Reading a nanobody interface, one swap at a time

The surface this nanobody covers is made of several helices and a neighbouring stretch of strand and loop. It belongs to a mycothiol-dependent maleylpyruvate isomerase metal-binding domain-containing protein from Actinomycetota. All structures and binding effects described here come from computer prediction, not from laboratory measurement.

Target sequence: MSKGAIEGLQAEVIRAKELFATLTPEEWAAPSGCTGWRVQDVAQHMAAVYQQIAAADTIEVDVSAAEGAEATAEVVVQARKEWTVDQVVAAYDEWSEKGVAALAALQEPPMADTVVPLGDLGSHPMHLLGDAIAFDHYCHLRHDIGAAVDRAARLPKDPTVLGPAVDWMLAGLPQMCADALASAPQQPINLVFDGPAAHSFCLTPGDPAAGPQWIIANGADDDAPVIRTTAHDFISWATKRADWRDTSTGDVSQPTVAAVLDVVNVI

Starting nanobody: QVQLVESGGGLVQVGGSLRLSCVVSGSVPSIFLMGWYRQAPGKRREMVADIFVFNSTNYAGSVKGRFTISRDNAKKTSYLQMNNVKPEDTGVYYCRLFSDGEYWGQGTQVTVSS

Co-folded model of the target and the binder:
């Protein structure tokens, strides 16, 4: 399952390189879907993530005081704010290759099954880092750069990257959303993803004896409402880049469905 | 050849502070996780703190709020700041890392005295 994430990432790297080769100065400078970041800053961040995976000791700025992945990303983006587009593209070319190779190595025992803390993202087997980066890459290209550059928004909804991205989001959702869901109505919801990377599951309260954490169940709950969307759109609305209502059908008018889905926020 | 060298262990009074360091020598491609484990006499080795490459951390419940793990990627070093130490903190502290494999240091003794 996570070895498929590496294949998907390899395809995404090719797409990113081809896209970046076509961006105009105006497109590079445009605000992205990431508040406060230009398209150039998103691309630089994508390169820096691979650099941190492959060779964190080569990052020139001290990030030791940053609390978590988002704060670390901001520190690096700001330190590199004056980089030229050519420097950003060169960094992406170098570090995407080395970063994907490093992520591929994490698919092998004993590293693959070693559980690591990822802060607000929860604790996960290390092989899921590949799926997490597939999610990150898919989202940044199509939803963040795509907010400014239409041809990025229309990149293929390739199931080889989209599937692993969804696998990461579903692995992380119970841990990331635990507190918010504990306070929501305890209403199970069947979710059906149509289109590429088709998938269905039930987002449901867990056994109260095991704790307050909700779970992702493989089977439908016949008594629960059904919401239809796509994997592509789920990445957007479950990360709060969009409203789930805009791209969902089915039992969308029920107040308890809204009370649950409105608190889903996967980072 | 990769080696993990712990330092900073020793004798410390109850309520005192101690800082452990772990320096990675040799060529490693990437350091995803650095951590500290400890083993008290007659007990199993237990996790104390871990820090991931993106600075997220995890702590054993018994040390949360008292110990702080950090890392310096440029120096390939992790630190464990031990504050308000208790007798229960006595043991051998081992540095652990994951890179292209799992590596352990030789350990450094911490002894908390009354």
């Amino acid at each position: 399952m996570s070895k498929g994430a590496i294949e998907g990432l390899q395809a995404e790297v090719i797409r990113a390189k081809e896209l970046f080769a076509t961006l105009t100065p105006e497109e590079w400078a445009a605000p992205s879907g990431c508040t406060g970041w230009r398209v150039q800053d998103v691309a630089q961040h994508m390169a820096a993530v691979y650099q941190q995976i492959a060779a964190a000791d080569t990052i020139e700025v001290d990030v030791s005081a940053a609390e978590g992945a988002e704060a670390t990303a901001e520190v690096v983006v700001q330190a590199r704010k004056e980089w030229t587009v050519d420097q950003v593209v060169a960094a992406y070319d170098e570090w995407s290759e080395k970063g994907v190779a490093a992520l591929a190595a994490l698919q092998e025992p004993p590293m693959a099954d070693t559980v690591v803390p990822l802060g607000d993202l929860g604790s996960h087997p290390m092989h899921l880092l590949g799926d997490a980066i597939a999610f990150d890459h898919y989202c940044h290209l199509r939803h963040d750069i795509g907010a400014a550059v239409d041809r990025a928004a229309r990149l293929p909804k390739d199931p080889t990257v989209l599937g692993p991205a969804v696998d990461w989001m579903l692995a992380g959702l119970p841990q990331m959303c635990a507190d918010a869901l504990a306070s929501a109505p305890q209403q199970p919801i069947n979710l059906v993803f149509d289109g590429p990377a088709a998938h269905s599951f039930c987002l449901t309260p867990g056994d109260p004896a095991a704790g307050p954490q909700w779970i992702i169940a493989n089977g439908a709950d016949d008594d629960a409402p059904v919401i239809r969307t796509t994997a592509h759109d789920f990445i957007s609305w479950a990360t709060k880049r969009a409203d789930w209502r805009d791209t969902s059908t089915g039992d969308v008018s029920q107040p308890t469905v809204a009370a649950v889905l409105d608190v889903v926020n996967v980072i | 050849q990769v080696q993990l060298v712990e330092s900073g262990g020793g004798l410390v009074q109850v309520g005192g502070s101690l800082r452990l360091s772990c320096v990675v020598s040799g060529s490693v491609p990437s350091i995803f996780l650095m951590g500290w484990y400890r083993q008290a006499p007659g007990k199993r080795r237990e996790m104390v703190a871990d820090i991931f490459v993106f600075n997220s951390t995890n702590y054993a419940g018994s040390v949360k709020g008292r110990f702080t793990i950090s890392r310096d990627n440029a120096k390939k070093t992790s630190y464990l700041q031990m504050n308000n130490v208790k007798p229960e903190d006595t043991g051998v502290y081992y540095c652990r890392l994951f890179s292209d494999g799992e590596y352990w240091g030789q350990g450094t003794q911490v002894t908390v005295s009354s």

Residues are numbered sequentially along each chain, not by an antibody scheme. Every swap is made in the binder and compared with the reference, the best design up to that point.

1. Would F32I be a gain or a loss for binding? A predicted loss. In CDR1, F32 lies against the target's I53, A102, L106 and M126, and with isoleucine the binder cannot be placed reliably. The shorter, branched side chain is still hydrophobic, but probably cannot span this patch as the ring does.

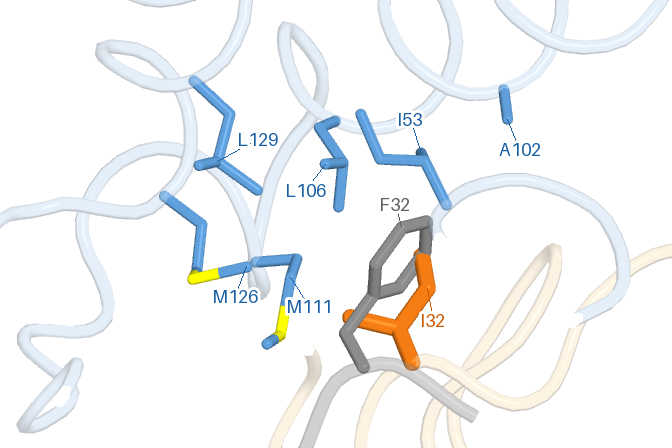
F32I near the target's I53, A102, L106 and M126, with the old side chain gray, the new one orange and target residues blue. The close-ups each come from a single predicted structure, whose polar contacts are dashed; the description keeps to bonds found in a majority of the models.

2. If we introduce F98R, should we expect the binder to improve? No, expect a steep decline. F98 in CDR3 rests on the target's M111, T114 and M126, whereas the arginine variant finds no dependable position. These mostly nonpolar neighbours seem to offer little to a positive charge.

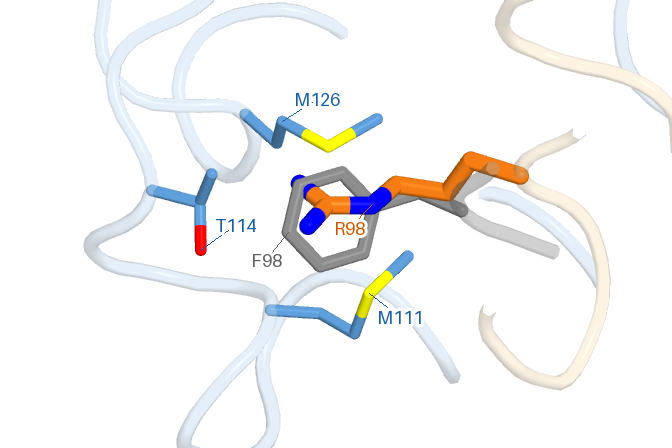
F98R beside the target's M111, T114 and M126.

3. Does the binder bind better with F54Y? No, the prediction is worse. F54 in CDR2 presses against the target's Q52 and I53, and adding a hydroxyl leaves the docking uncertain. The ring tip may lack either room or a hydrogen-bond partner for that group.

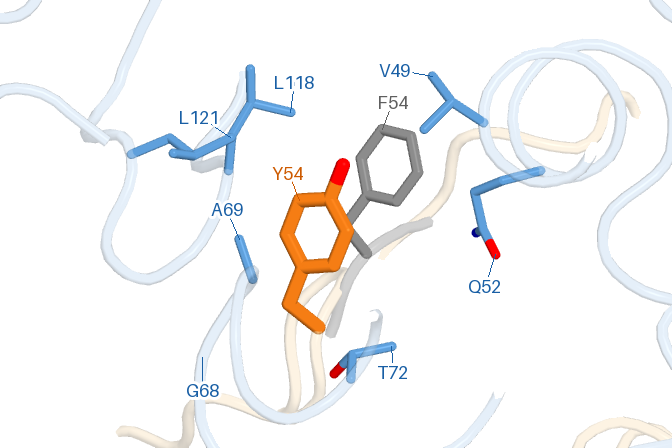
F54Y among the target's V49, Q52, A69 and T72.

4. Does the S30E variant hold onto the target as well as before? No, it is predicted to hold less well. S30 in CDR1 hydrogen-bonds to the backbone of the target's I53 and touches its A54. With glutamate, no clear binding mode emerges, perhaps because a long, charged side chain cannot replace a small hydroxyl so close to the helix.

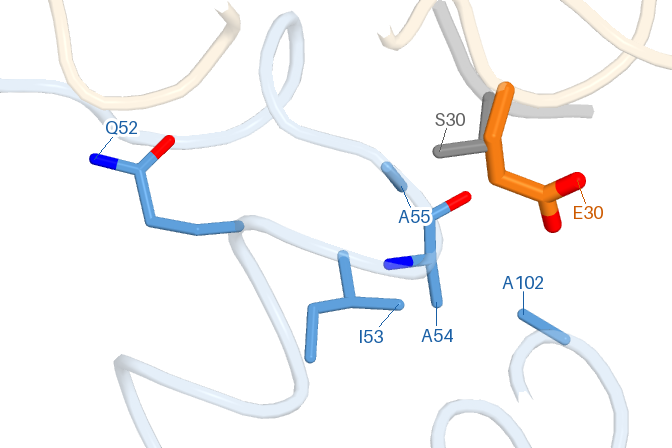
S30E next to the target's Q52, I53 and A54.

5. Is N58F a gain or a loss? A computed loss. Asparagine and phenylalanine at this CDR2 position both lean on the target's P117, so the ring finds no new partner. The contacts do not explain the decline.

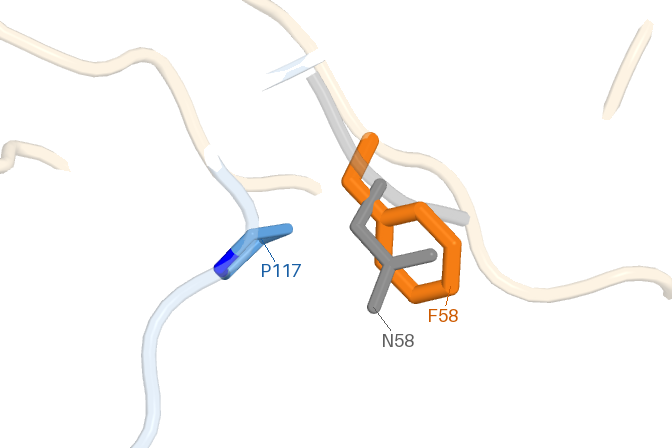
N58F beside the target's P117.

6. Should G101V improve the binder? No, expect no meaningful change. G101 in CDR3 only grazes the target's M111, and valine does the same. The position seems too peripheral for extra hydrophobic bulk to matter.

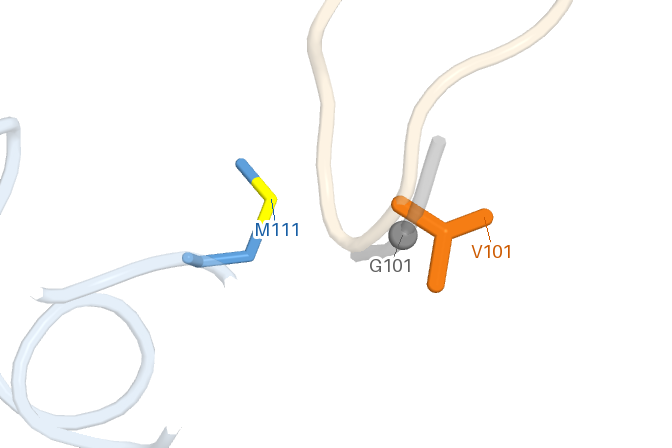
G101V near the target's M111.

7. Is binding better with S99G? Yes, it is predicted to be better, and this variant becomes the reference. S99 in CDR3 just brushes the target's M111, and glycine is equally marginal against its L106. Elsewhere, the binder's F32 reaches target L129, and its F54 gains backbone hydrogen bonds with target A69 and T72. Binder S30 and F52 lose their packing with target A54 and V116, respectively. The benefit looks indirect: a flexible glycine may let the binder settle differently.

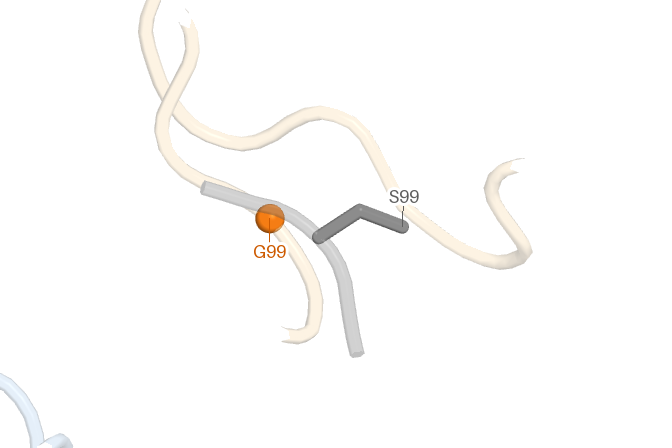
S99G, with no target residue close enough to be drawn.

8. Does the N58D variant hold on as well as the reference? Yes, just as well in the prediction, so the reference stays. Aspartate keeps asparagine's contact with the target's P117. Taken with N58F, this suggests that a compact, polar shape matters more here than neutrality.

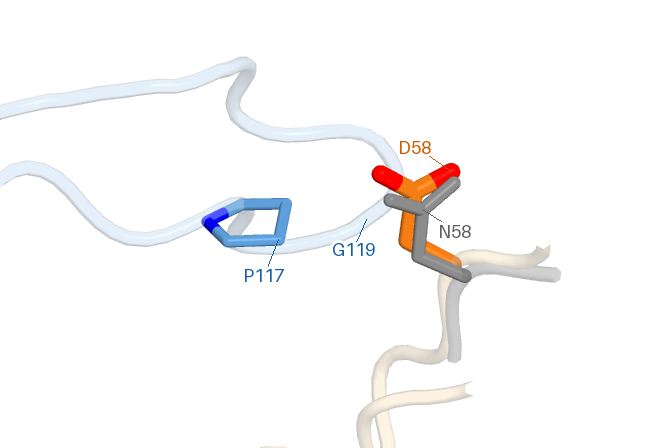
N58D near the target's P117 and G119.

9. Would F52L be a gain or a loss? A large predicted loss. F52 in CDR2 nestles against the target's L118 and L129, and the leucine variant has no convincing placement. Hydrophobicity alone seems insufficient without the broad, flat ring.

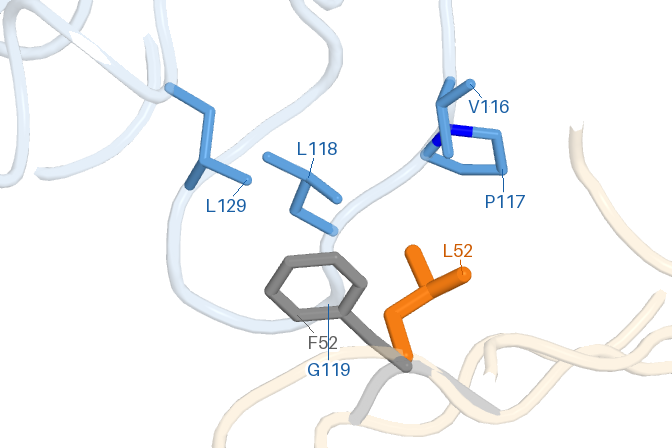
F52L laid onto the earlier design's pose, near the target's V116, L118 and L129.

10. With F52Y, should we expect an improvement? No, expect a decline. Tyrosine meets the target's P117 instead of its L118 and L129. The binder's F54 and N55 lose backbone hydrogen bonds to target A69 and G68, although binder S30 and N73 pick up target A54 and D57. The hydroxyl may keep the ring out of its nonpolar seat, shifting the loop.

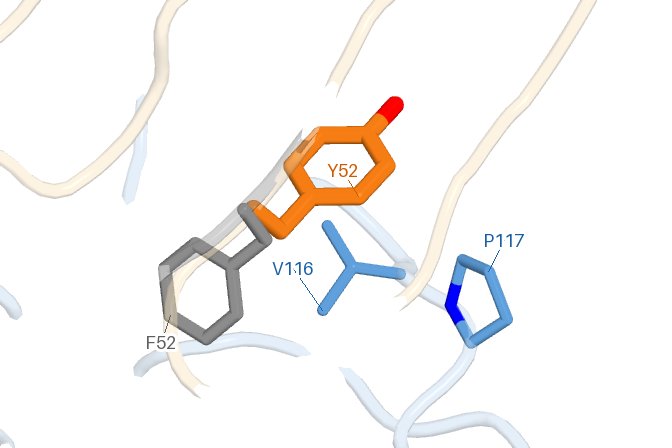
F52Y near the target's V116 and P117, with the old binder laid onto the new pose.

11. Does G101T make the binder bind better? No, it is modelled as about the same, and the swap is not kept. Threonine gives up glycine's faint touch on the target's M111. In CDR1, I31 gains contact with target I53 and A102, while F32 leaves I53 and S30 trades hydrogen bonds for packing. These changes appear to balance out.

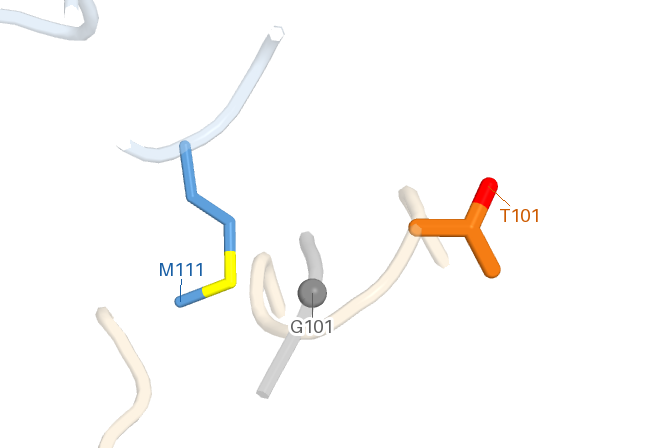
G101T near the target's M111.

12. Does the S56L variant hold on as well as before? Yes, and it is predicted to hold far better, making it the new reference. S56 in CDR2 hydrogen-bonds to the target's D120, whereas leucine lies along its L118 and G119. Covering nonpolar surface is plausibly worth more than a polar bond that water can also supply. The binder's I31 also gains target I53 and A102 as F32 leaves I53 and L106, but a similar shift brought no benefit with G101T.

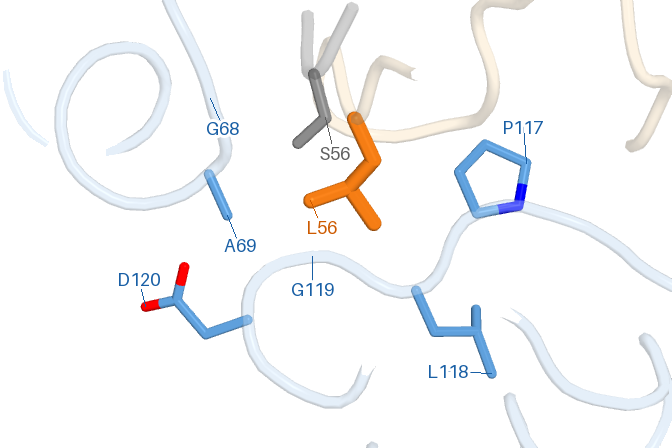
S56L beside the target's L118, G119 and D120.

13. Is F52W a gain or a loss for binding? A large computed loss. F52 now touches the target's V116, P117, L118, M126 and L129. Tryptophan keeps the last three but loses V116 and P117, and the binder's I31 comes away from target I53, A102 and L106 as F32 moves back in. With leucine and tyrosine also faring worse, the site seems closely matched to phenylalanine.

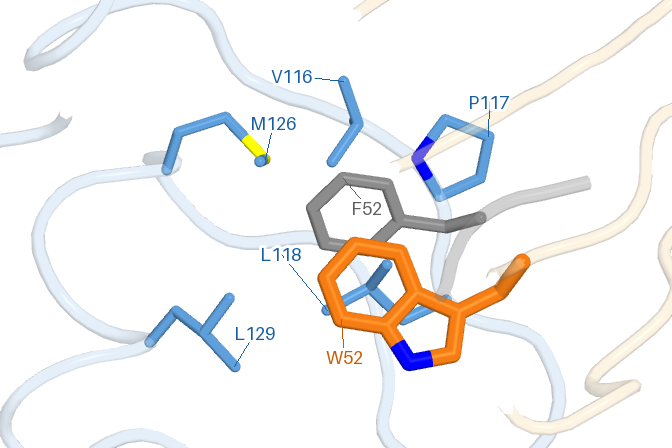
F52W among the target's V116, P117, L118, M126 and L129.

14. If we introduce F54E, should binding improve? No, expect a sharp decline. In the reference, F54 is surrounded by the target's V49, Q52, I53, A69 and I133, and shares a backbone hydrogen bond with A69. The glutamate variant cannot be docked with any certainty. Burying a charge here is probably costly, consistent with the poor showing of tyrosine's milder polarity.

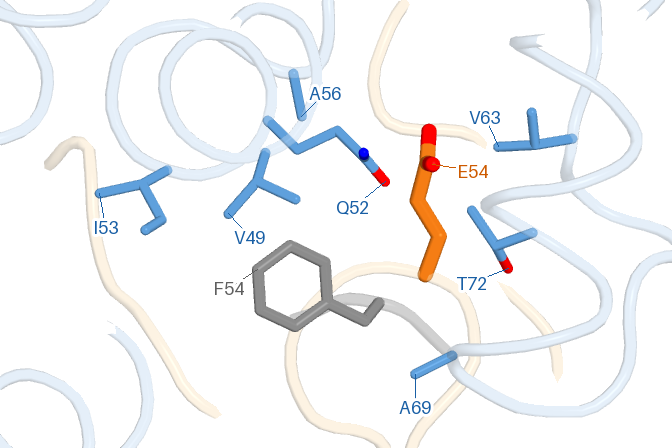
F54E laid onto the earlier design's pose, near the target's V49, Q52, I53 and A69.

15. Does the binder bind better with V53T? No, worse according to the prediction. The binder's V53 in CDR2 contacts the target's L129, while threonine meets its Q52 instead. Binder N55 and L56 gain contacts, but F52 loses target V116 and P117. The two side chains are similar in shape, so the added polarity is the likely cause.

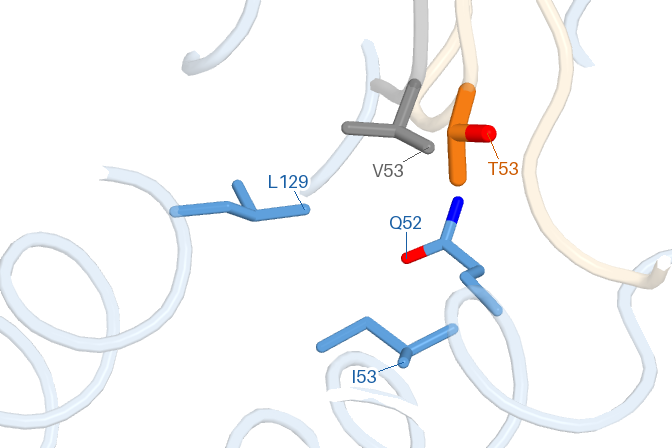
V53T near the target's Q52, I53 and L129.

16. Does the G99E variant hold on as well as the reference? No, it is expected to hold less well. Both residues merely skim the target's M111. The binder's S30 gains hydrogen bonds to the target backbone, but its I31 loses target A102 and its F52 loses target V116 and P117. As with serine, having a side chain here may hinder the best seating.

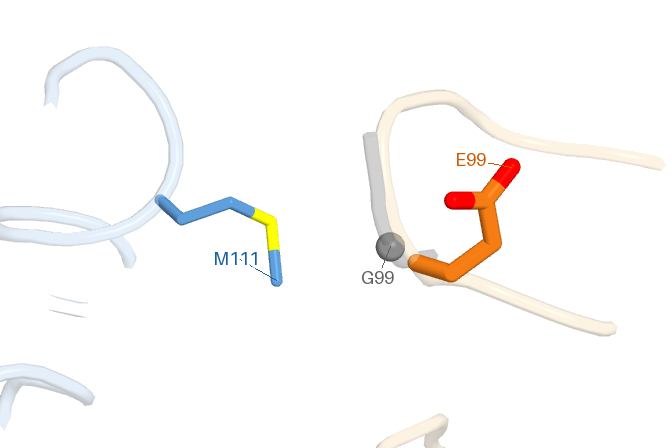
G99E near the target's M111.

17. Would L33D be a gain or a loss? A large predicted loss. L33 in CDR1 covers the target's V116 and P117, and with aspartate the binder's position becomes unresolved. A short, charged side chain is presumably a poor match for this nonpolar strand.

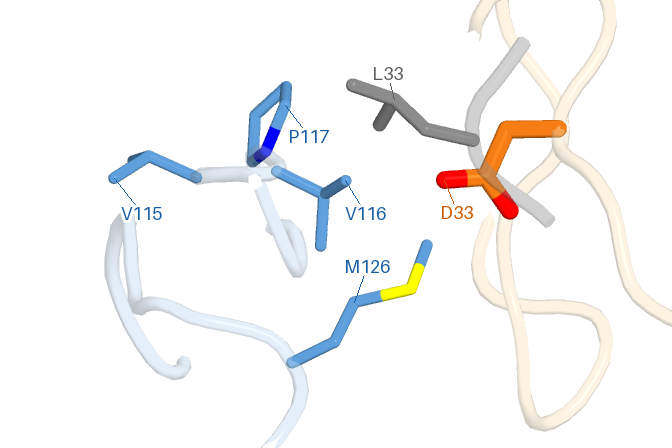
L33D near the target's V115, V116, P117 and M126.

The best design overall is S56L+S99G. It is predicted to bind far better than the starting nanobody, and its interface is modelled with confidence.

Final nanobody: QVQLVESGGGLVQVGGSLRLSCVVSGSVPSIFLMGWYRQAPGKRREMVADIFVFNLTNYAGSVKGRFTISRDNAKKTSYLQMNNVKPEDTGVYYCRLFGDGEYWGQGTQVTVSS

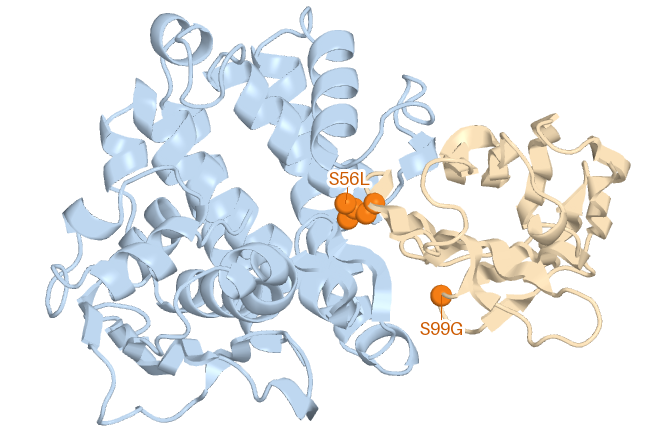
The whole final complex, with the target pale blue, the binder pale orange and the side chains that differ from the start as orange spheres.

What does this target want from a binder? The predictions favor a closely fitted hydrophobic face centred on CDR2. They favor phenylalanine at binder position 52, against the target's V116 to L118, M126 and L129, and again at 54, against its V49, I53 and I133. Around these belong nonpolar side chains: L33 and L56 along the target's strand, V53 against its L129, and F98 near its P110 and T114. In CDR1, I31 ends up covering much of the patch first held by F32, where phenylalanine outdid isoleucine in the starting design.

Small polar residues suit the edges, with binder S30 and N55 hydrogen-bonding to the target backbone and asparagine or aspartate at 58. Glycine is preferred at 99, while 101 tolerates valine or threonine. The predictions argue against charges at 30, 33, 54, 98 and 99, added hydroxyls at 52 to 54, a smaller or larger side chain at 52, and an aromatic ring at 58.